# Binding the helix and strand face of an archaeal plasmid stabilization protein

An arginine projecting from a helix, close to an exposed strand, marked the site addressed on this target, a plasmid stabilization protein from Archaea. The binder was a minibinder of 92 residues. Every structure and binding outcome described here came from computation, not experiment.

Target sequence: MGYKVQLHTDVSKYLAKLAKDAPKDAERCRDALRELGRDPFTSRSGVDISPWQGEEFDYRIRVGRHRFGYRVDKDEKTVLVDAGRLK

Starting binder sequence: SDLEDFALFFLFMNKDAAAKLAKKIKTPEDAEAAFKELYPEAVKAAESGSSSSTITINEEGPGENAAAAFKAYRENPEKFYKLLIDYLKKNQ

In silico complex, binder last:
């Protein structure tokens, strides 16, 4: 409702491979990333958000063993998810 | 392969797309026509050669991931058609 959620193509490729190898994990990641559009700031059930302690992202979201860094552009109402392989 | 990854990503991100394509694809010729009918903006984007480094995942319709899937179709139509049909059979 509030934010457009955009994935860098590297993240989309990560999810595509996950959909083959671990489809339930992929579904959880997809759903959690989409939930960032409603509120990219507040942790809640299935949406485990922490501030990012570096400069390249504003936050990270964790979904089981998977982690995604993202930035929030409040002026453009956009969440840009730019890394699905922060390890 | 990239073709399998794009097909899976497209269908995975757009649950309504699988149902809509299943209703329209009966022969190999149907797949391209189905894309053009259902996702004309994605086909137009792919045909113009445009490229995006991002894909929006929380808007109505398939958007940029349909364009990537259609580009994969154009690159190897026979293999993409087979992969798409096999996926649709598994999900019917």
């Amino acid at each position: 409702m509030g934010y457009k959620v955009q994935l860098h193509t590297d993240v989309s490729k990560y999810l595509a491979k996950l959909a083959k190898d671990a489809p339930k994990d992929a579904e959880r990641c997809r759903d959690a990333l989409r939930e960032l559009g409603r509120d990219p700031f507040t942790s809640r059930s299935g949406v485990d958000i922490s501030p990012w302690q570096g400069e390249e992202f504003d936050y990270r979201i964790r979904v089981g063993r998977h982690r995604f860094g993202y930035r929030v552009d409040k002026d453009e109402k956009t969440v840009l998810v730019d890394a699905g392989r922060l390890k | 392969s990239d073709l399998e990854d794009f097909a899976l990503f497209f269908l995975f991100m757009n649950k309504d797309a699988a149902a809509k394509l299943a209703k329209k694809i009966k022969t190999p010729e149907d797949a391209e026509a189905a894309f053009k009918e259902l996702y004309p903006e994605a086909v137009k984007a792919a045909e113009s050669g445009s490229s995006s480094s991002t894909i929006t995942i929380n808007e109505e319709g398939p958007g940029e991931n349909a364009a990537a899937a259609f580009k994969a179709y154009r690159e190897n139509p026979e293999k993409f058609y087979k992969l798409l049909i096999d996926y649709l059979k598994k999900n019917q």

In the starting model, that arginine, target R34, hydrogen-bonded to the binder's backbone at both M13 and I57, linking two parts of the interface. In one, the binder's first helix laid L8, F9, F12 and M13 against a mostly helical surface that included target L15, A19, A26 and R30. In the other, binder residues 53 to 57 paired with the target's strand, making backbone hydrogen bonds to target T9, L7 and V5.

Each trial made one or more replacements in the working design, meaning the best binder up to that point, and was compared with it.

## The paired strand and the helical body

Trial 1, I55V, made no appreciable difference to predicted binding. Binder position 55 sat in the paired strand and held target L7 through a hydrogen bond between backbones, which valine kept. Both residues are branched at the beta carbon and suit a strand, so the extra carbon of isoleucine seemed dispensable. The starting sequence remained the working design.

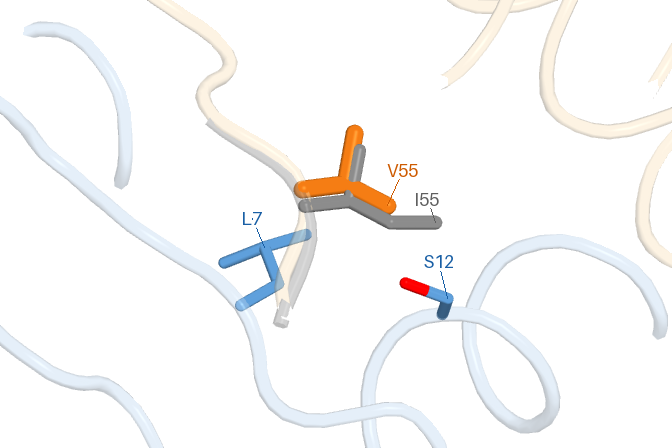
I55V is shown near target L7 and S12, with the old side chain gray, the new one orange and target residues blue, as in all the close-ups. In every panel, a dashed line is a polar contact in that particular model; the discussion ignores those that don't recur across predictions.

In trial 2, Y73L came out ahead in the prediction and was carried forward. Neither tyrosine nor leucine at this position in the binder's fifth helix touched the target consistently, so the contacts did not explain the gain. An effect on the binder's own packing was possible.

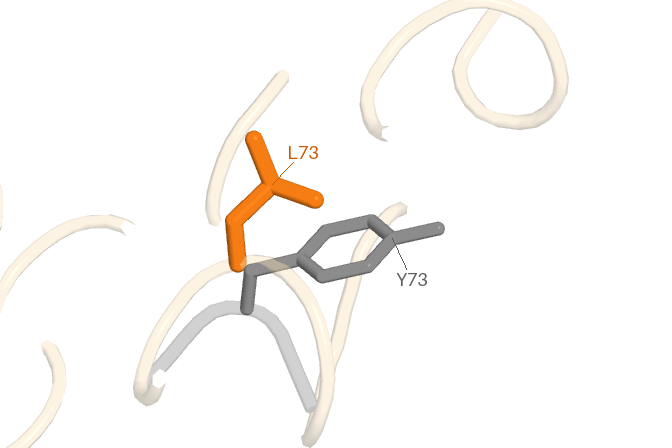
Y73L is shown with no target residue close enough to be drawn.

Trial 3 introduced F12V+S53K, which was predicted to stabilize the complex, and both replacements joined the working design. In the first helix, binder F12 had rested against target A19, A26, E27 and R30. Valine gave up the packing on R30 but kept the other contacts and the backbone hydrogen bond to that arginine. In the loop before the strand, binder K53 preserved the backbone pairing with target T9 and added a hydrogen bond to it, also from the backbone.

Elsewhere, binder D5 moved from target K13 to A16, binder L8 also reached A16, and binder Y87 met target A19. A smaller residue at 12 may have let the helices settle closer to this alanine-rich surface, although the trial could not divide the credit between the replacements.

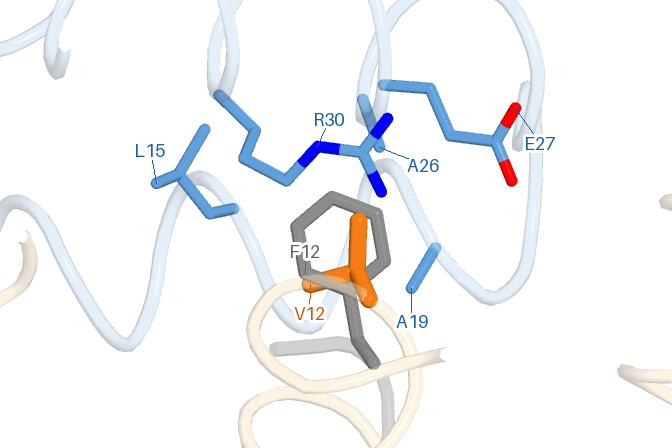
F12V is shown with target L15, A19, A26, E27 and R30.

## The loop after the strand and the last helix

E59K, in trial 4, was predicted to destabilize the complex and was dropped. Binder E59 had formed a salt bridge with target K4 in the starting model, though by now it only grazed that residue. Lysine made no lasting contact, and binder L8 lost its packing on target K20. Placing a positive charge near the target's lysine was a plausible cause of the decline.

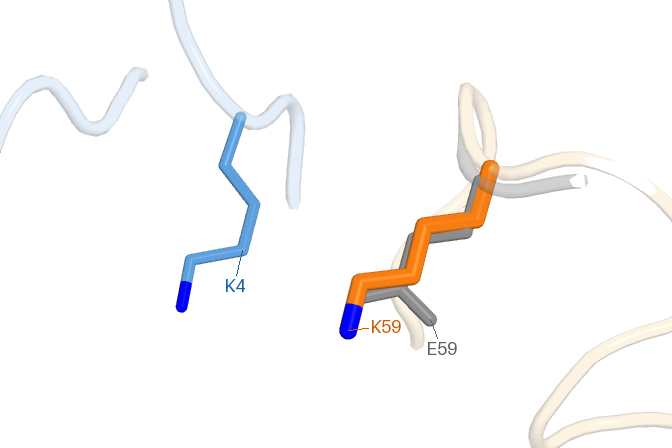
E59K is shown beside target K4.

Trial 5 tested Y87W, which came out behind in the prediction. From the binder's last helix, Y87 had packed against target A19 and hydrogen-bonded to target E27. Tryptophan lost the bond and scarcely reached A19, suggesting that its larger ring system fitted poorly there. Tyrosine was retained.

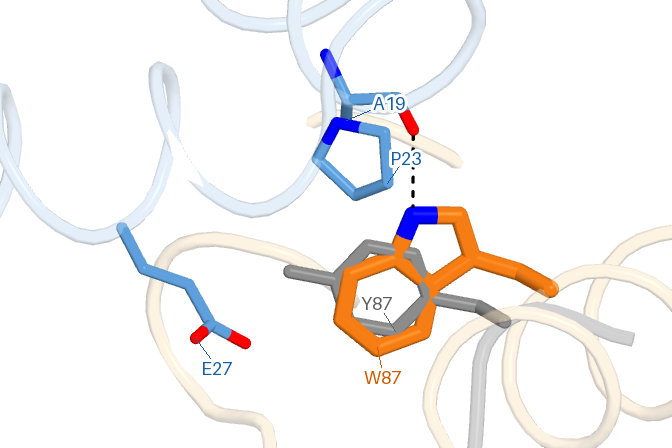
Y87W is shown with target A19, P23 and E27.

The prediction for trial 6, V12F+Y87F, also fell behind the working design, and neither replacement was kept. Phenylalanine at binder position 12 regained its packing on target R30, while F87 had no steady hold on the target. Binder D2 picked up target K13, but the salt bridge from binder E4 to target K20 disappeared, as did the contact of binder N91 with target P23. The restored ring at 12 may have held neighboring residues away from the surface, but the missing hydroxyl at 87 could also have contributed.

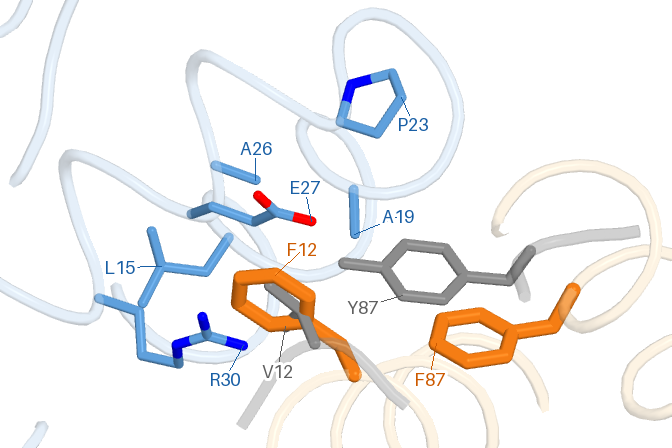
V12F+Y87F is shown with target L15, A19, P23, A26, E27 and R30.

With N91T, trial 7 came out ahead in the prediction, and the threonine entered the working design. Near the end of the last helix, binder N91 had touched only target P23, whereas threonine lay against both P23 and E27. Binder Y87 gained packing on target E27, binder K90 on target P23 and binder L8 on target A19, although binder V12 lost its contact with E27. Threonine's methyl group probably suited the proline ring and the carbon chain of the glutamate better than an amide did, helping the helix end to settle.

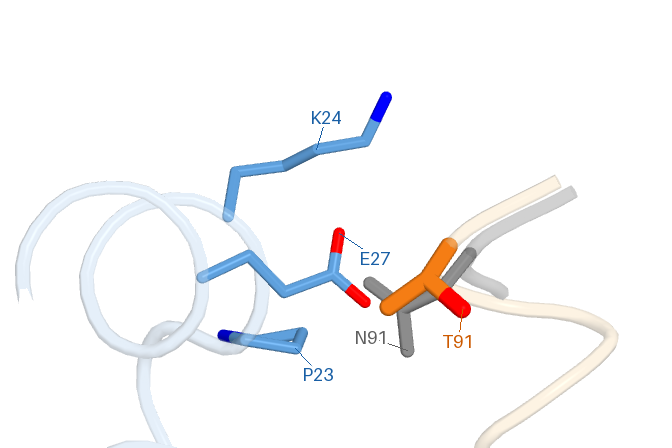
N91T is shown with target P23, K24 and E27.

## The hydrophobic patch and the strand's flanks

Trial 8, M13F, left the predicted stability about level and was not adopted. Binder M13 had packed against target R30 while its backbone bonded to target R34. Phenylalanine kept both interactions and extended to target L7 and L15, and the backbone of binder K53 gained a hydrogen bond to target T9. However, binder F9 lost target L15 and binder Y87 lost target A19. The new ring appeared to redistribute packing more than add to it.

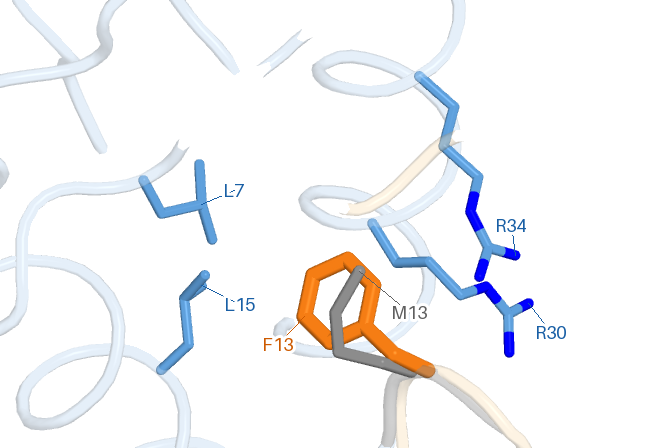
M13F is shown with target L7, L15, R30 and R34.

In trial 9, T54K came out neither ahead nor behind in the prediction, so threonine stayed. This binder strand position had lain against target Q6 and L7. The longer lysine kept Q6 and exchanged L7 for target L80, while binder T56 formed a hydrogen bond to Q6. The position seemed to accept either arrangement.

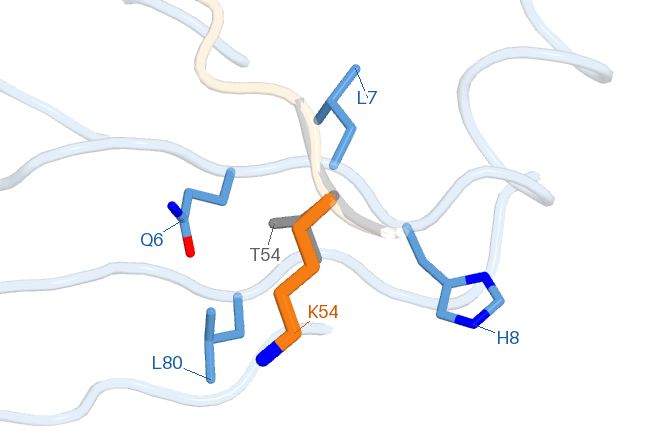
T54K is shown with target Q6, L7, H8 and L80.

K53I, the replacement in trial 10, had little effect on predicted binding and was set aside. Isoleucine made the same backbone hydrogen bond with target T9 as lysine had. Since a hydrophobic residue could stand in for a charged one, the lysine's charge was probably not essential.

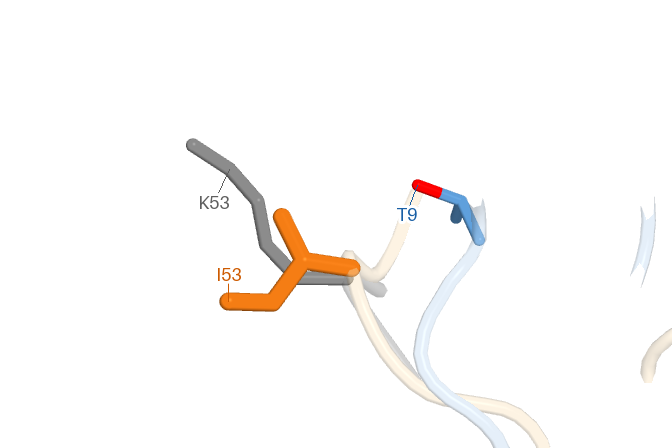
K53I is shown beside target T9.

Trial 11 combined K53F+N58F and was predicted to destabilize the complex severely. Both positions lay in loops flanking the binder's strand. F53 lost the backbone bond to target T9. Binder N58 had used its side chain to hydrogen-bond to the backbone of target Y3 and V5, and had packed on target K4 and V5, whereas phenylalanine merely brushed target R34.

Between the two replacements, binder T54 lost target Q6, and binder I57 lost its hydrogen bonds to target V5 and R34. The pairing seemed to have loosened at both ends. Phenylalanine cannot reproduce an amide's hydrogen bonds, but neither replacement was tested alone, and both were discarded.

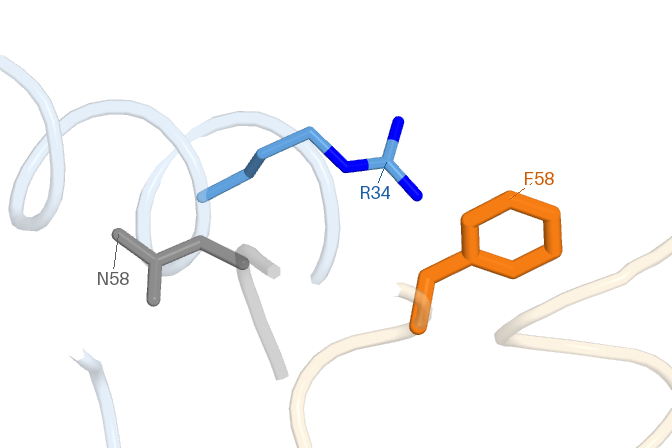
N58F is shown near target R34, with the old binder laid onto the new pose.

## The charged rim and the strand pairing

For trial 12, K15P+I55V, the prediction was essentially unchanged, and so was the working design. Binder K15, in the second helix, had packed on target E27 and formed a salt bridge with it. Proline lost both interactions and only skimmed target R30, while binder V55 again kept the backbone bond to target L7. Binder K90 gained a hydrogen bond to the backbone of target K20, but binder T54 lost target Q6 and binder Y87 lost its packing on E27. In this combination, the salt bridge could be given up without an evident cost.

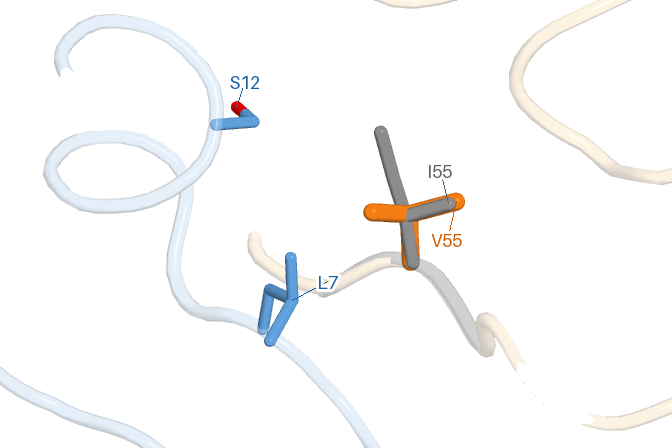
I55V is shown with target L7 and S12.

Trial 13, E4D+N58D, came out behind in the prediction and was not carried forward. In the binder's first helix, the shorter D4 no longer made the salt bridge to target K20. Binder D58 lost the asparagine's bonds and packing along target Y3, K4 and V5, retaining only a slight touch on target R34. Binder I57 also lost its bond to R34 and binder T54 its contact with target Q6, though binder K90 bonded to the backbone of target K20.

Aspartate resembles asparagine in shape but lacks the amide that donates hydrogen bonds to backbone carbonyls. That loss, the shorter reach at position 4, or both could have accounted for the result.

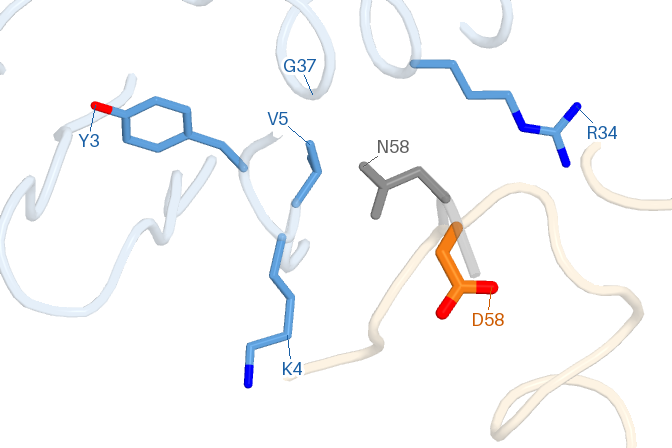
N58D is shown with target Y3, K4, V5, R34 and G37.

Y87F on its own, in trial 14, came out about even in the prediction, and tyrosine remained. Binder Y87 had by then packed on target A19, P23 and E27 and hydrogen-bonded to E27, while phenylalanine kept only P23. The hydroxyl therefore seemed unnecessary. This pointed toward V12F as the likelier liability in trial 6, with the caveat that the working design had since acquired T91.

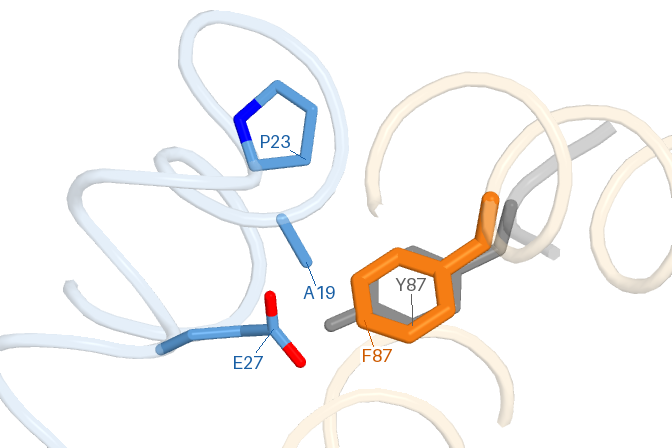
Y87F is shown with target A19, P23 and E27.

Trial 15 made I55L, which was predicted neither to stabilize nor to destabilize the complex and was not kept. Leucine preserved the backbone bond to target L7, as valine had. Even beta branching appeared optional among these aliphatic residues.

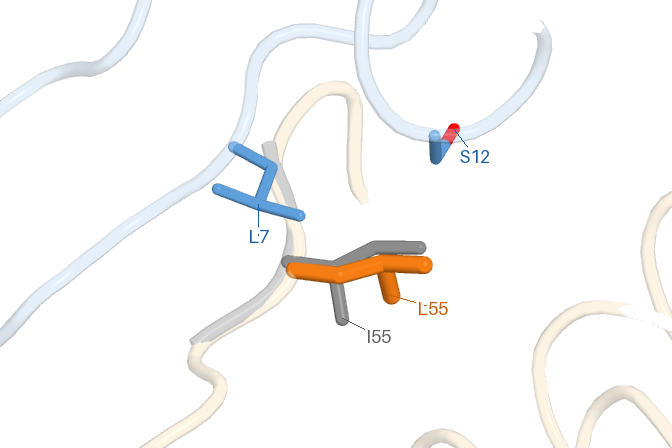
I55L is shown with target L7 and S12.

In trial 16, K15A was predicted to destabilize the complex, so lysine was retained. Alanine lost the packing and salt bridge with target E27 and made only a glancing contact with target R30, while binder K90 again bonded to the backbone of target K20. Losing E27 may have mattered, but proline had lost the same interactions in trial 12 without a penalty. The contacts did not explain that difference.

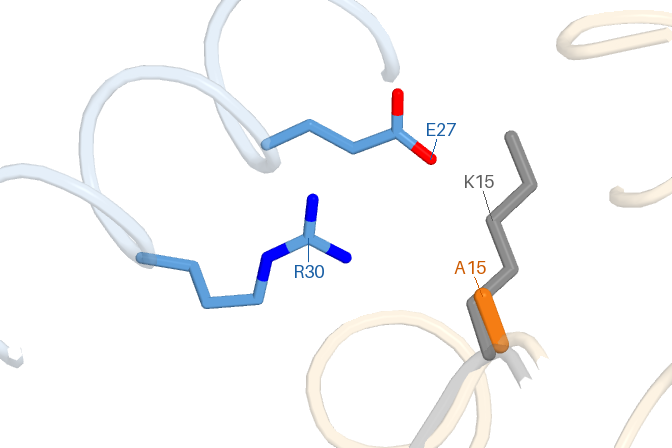
K15A is shown with target E27 and R30.

Trial 17, D2L+K15E, came out far behind in the prediction and was discarded. Binder D2 had only grazed target K13, and neither L2 nor E15 kept a steady contact. The binder shifted on the target: its E4 packed against target A16 and K20 in place of the salt bridge, its A7 met target A19, and its D5 and L8 lost target A16 and A19 respectively. Repulsion between binder E15 and target E27 was a reasonable explanation, although a contribution from D2L could not be excluded.

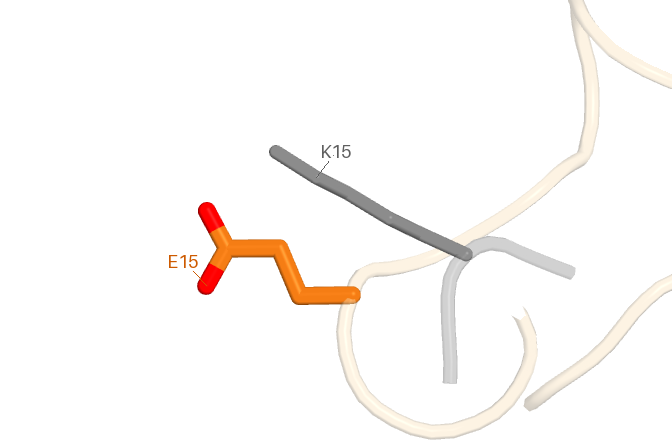
K15E is shown with the old binder laid onto the new pose and no target residue close enough to be drawn.

## The whole interface

The best design was the one from trial 7, carrying F12V+S53K+Y73L+N91T. It came out far ahead of the starting binder in the prediction, and its interface was modelled with confidence.

Final binder sequence: SDLEDFALFFLVMNKDAAAKLAKKIKTPEDAEAAFKELYPEAVKAAESGSSSKTITINEEGPGENAAAAFKALRENPEKFYKLLIDYLKKTQ

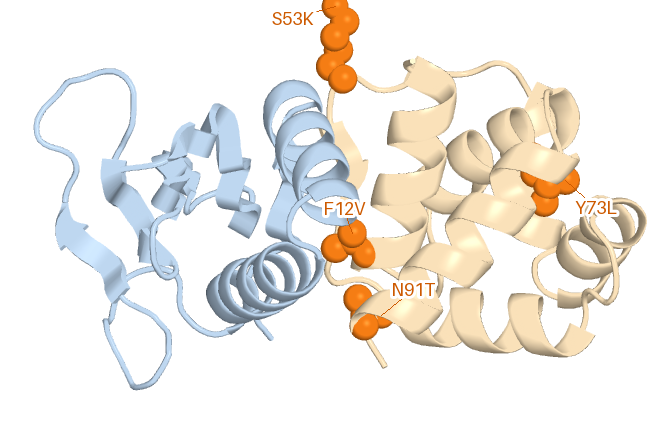
The final complex is shown with the target pale blue, the binder pale orange and the side chains that differ from the start as orange spheres.

Along the target's strand, the predictions favored intact backbone pairing from binder positions 53, 55 and 57, with I57 packed against target V5, L7, L33 and R34, and an asparagine at 58 bonding to the target's backbone. Position 55 accepted isoleucine, valine or leucine, position 54 threonine or lysine, and position 53 lysine or isoleucine. Designs with phenylalanine or aspartate at 58 fared worse, though each carried a second replacement.

On the helical surface, the predictions favored hydrophobic side chains of fitting size. Binder L8 covered target A16, A19 and K20, and binder F9 covered target L7, S12 and L15, though neither was varied. Valine appeared preferable to phenylalanine at 12, while methionine and phenylalanine served equally at 13, and the backbone at these positions bonded to target R30 and R34. Near target P23 and E27, the preference was for threonine at binder position 91 and tyrosine or phenylalanine at 87, but not tryptophan. Leucine at 73 helped without touching the target.

At the rim, the predictions favored complementary charges: binder E4 by target K20, binder E59 near target K4 and binder K15 by target E27, although proline was tolerated at 15 alongside I55V. They argued against like charges at 15 or 59, excess bulk against the target's alanines, and replacements that loosened the ends of the paired strand.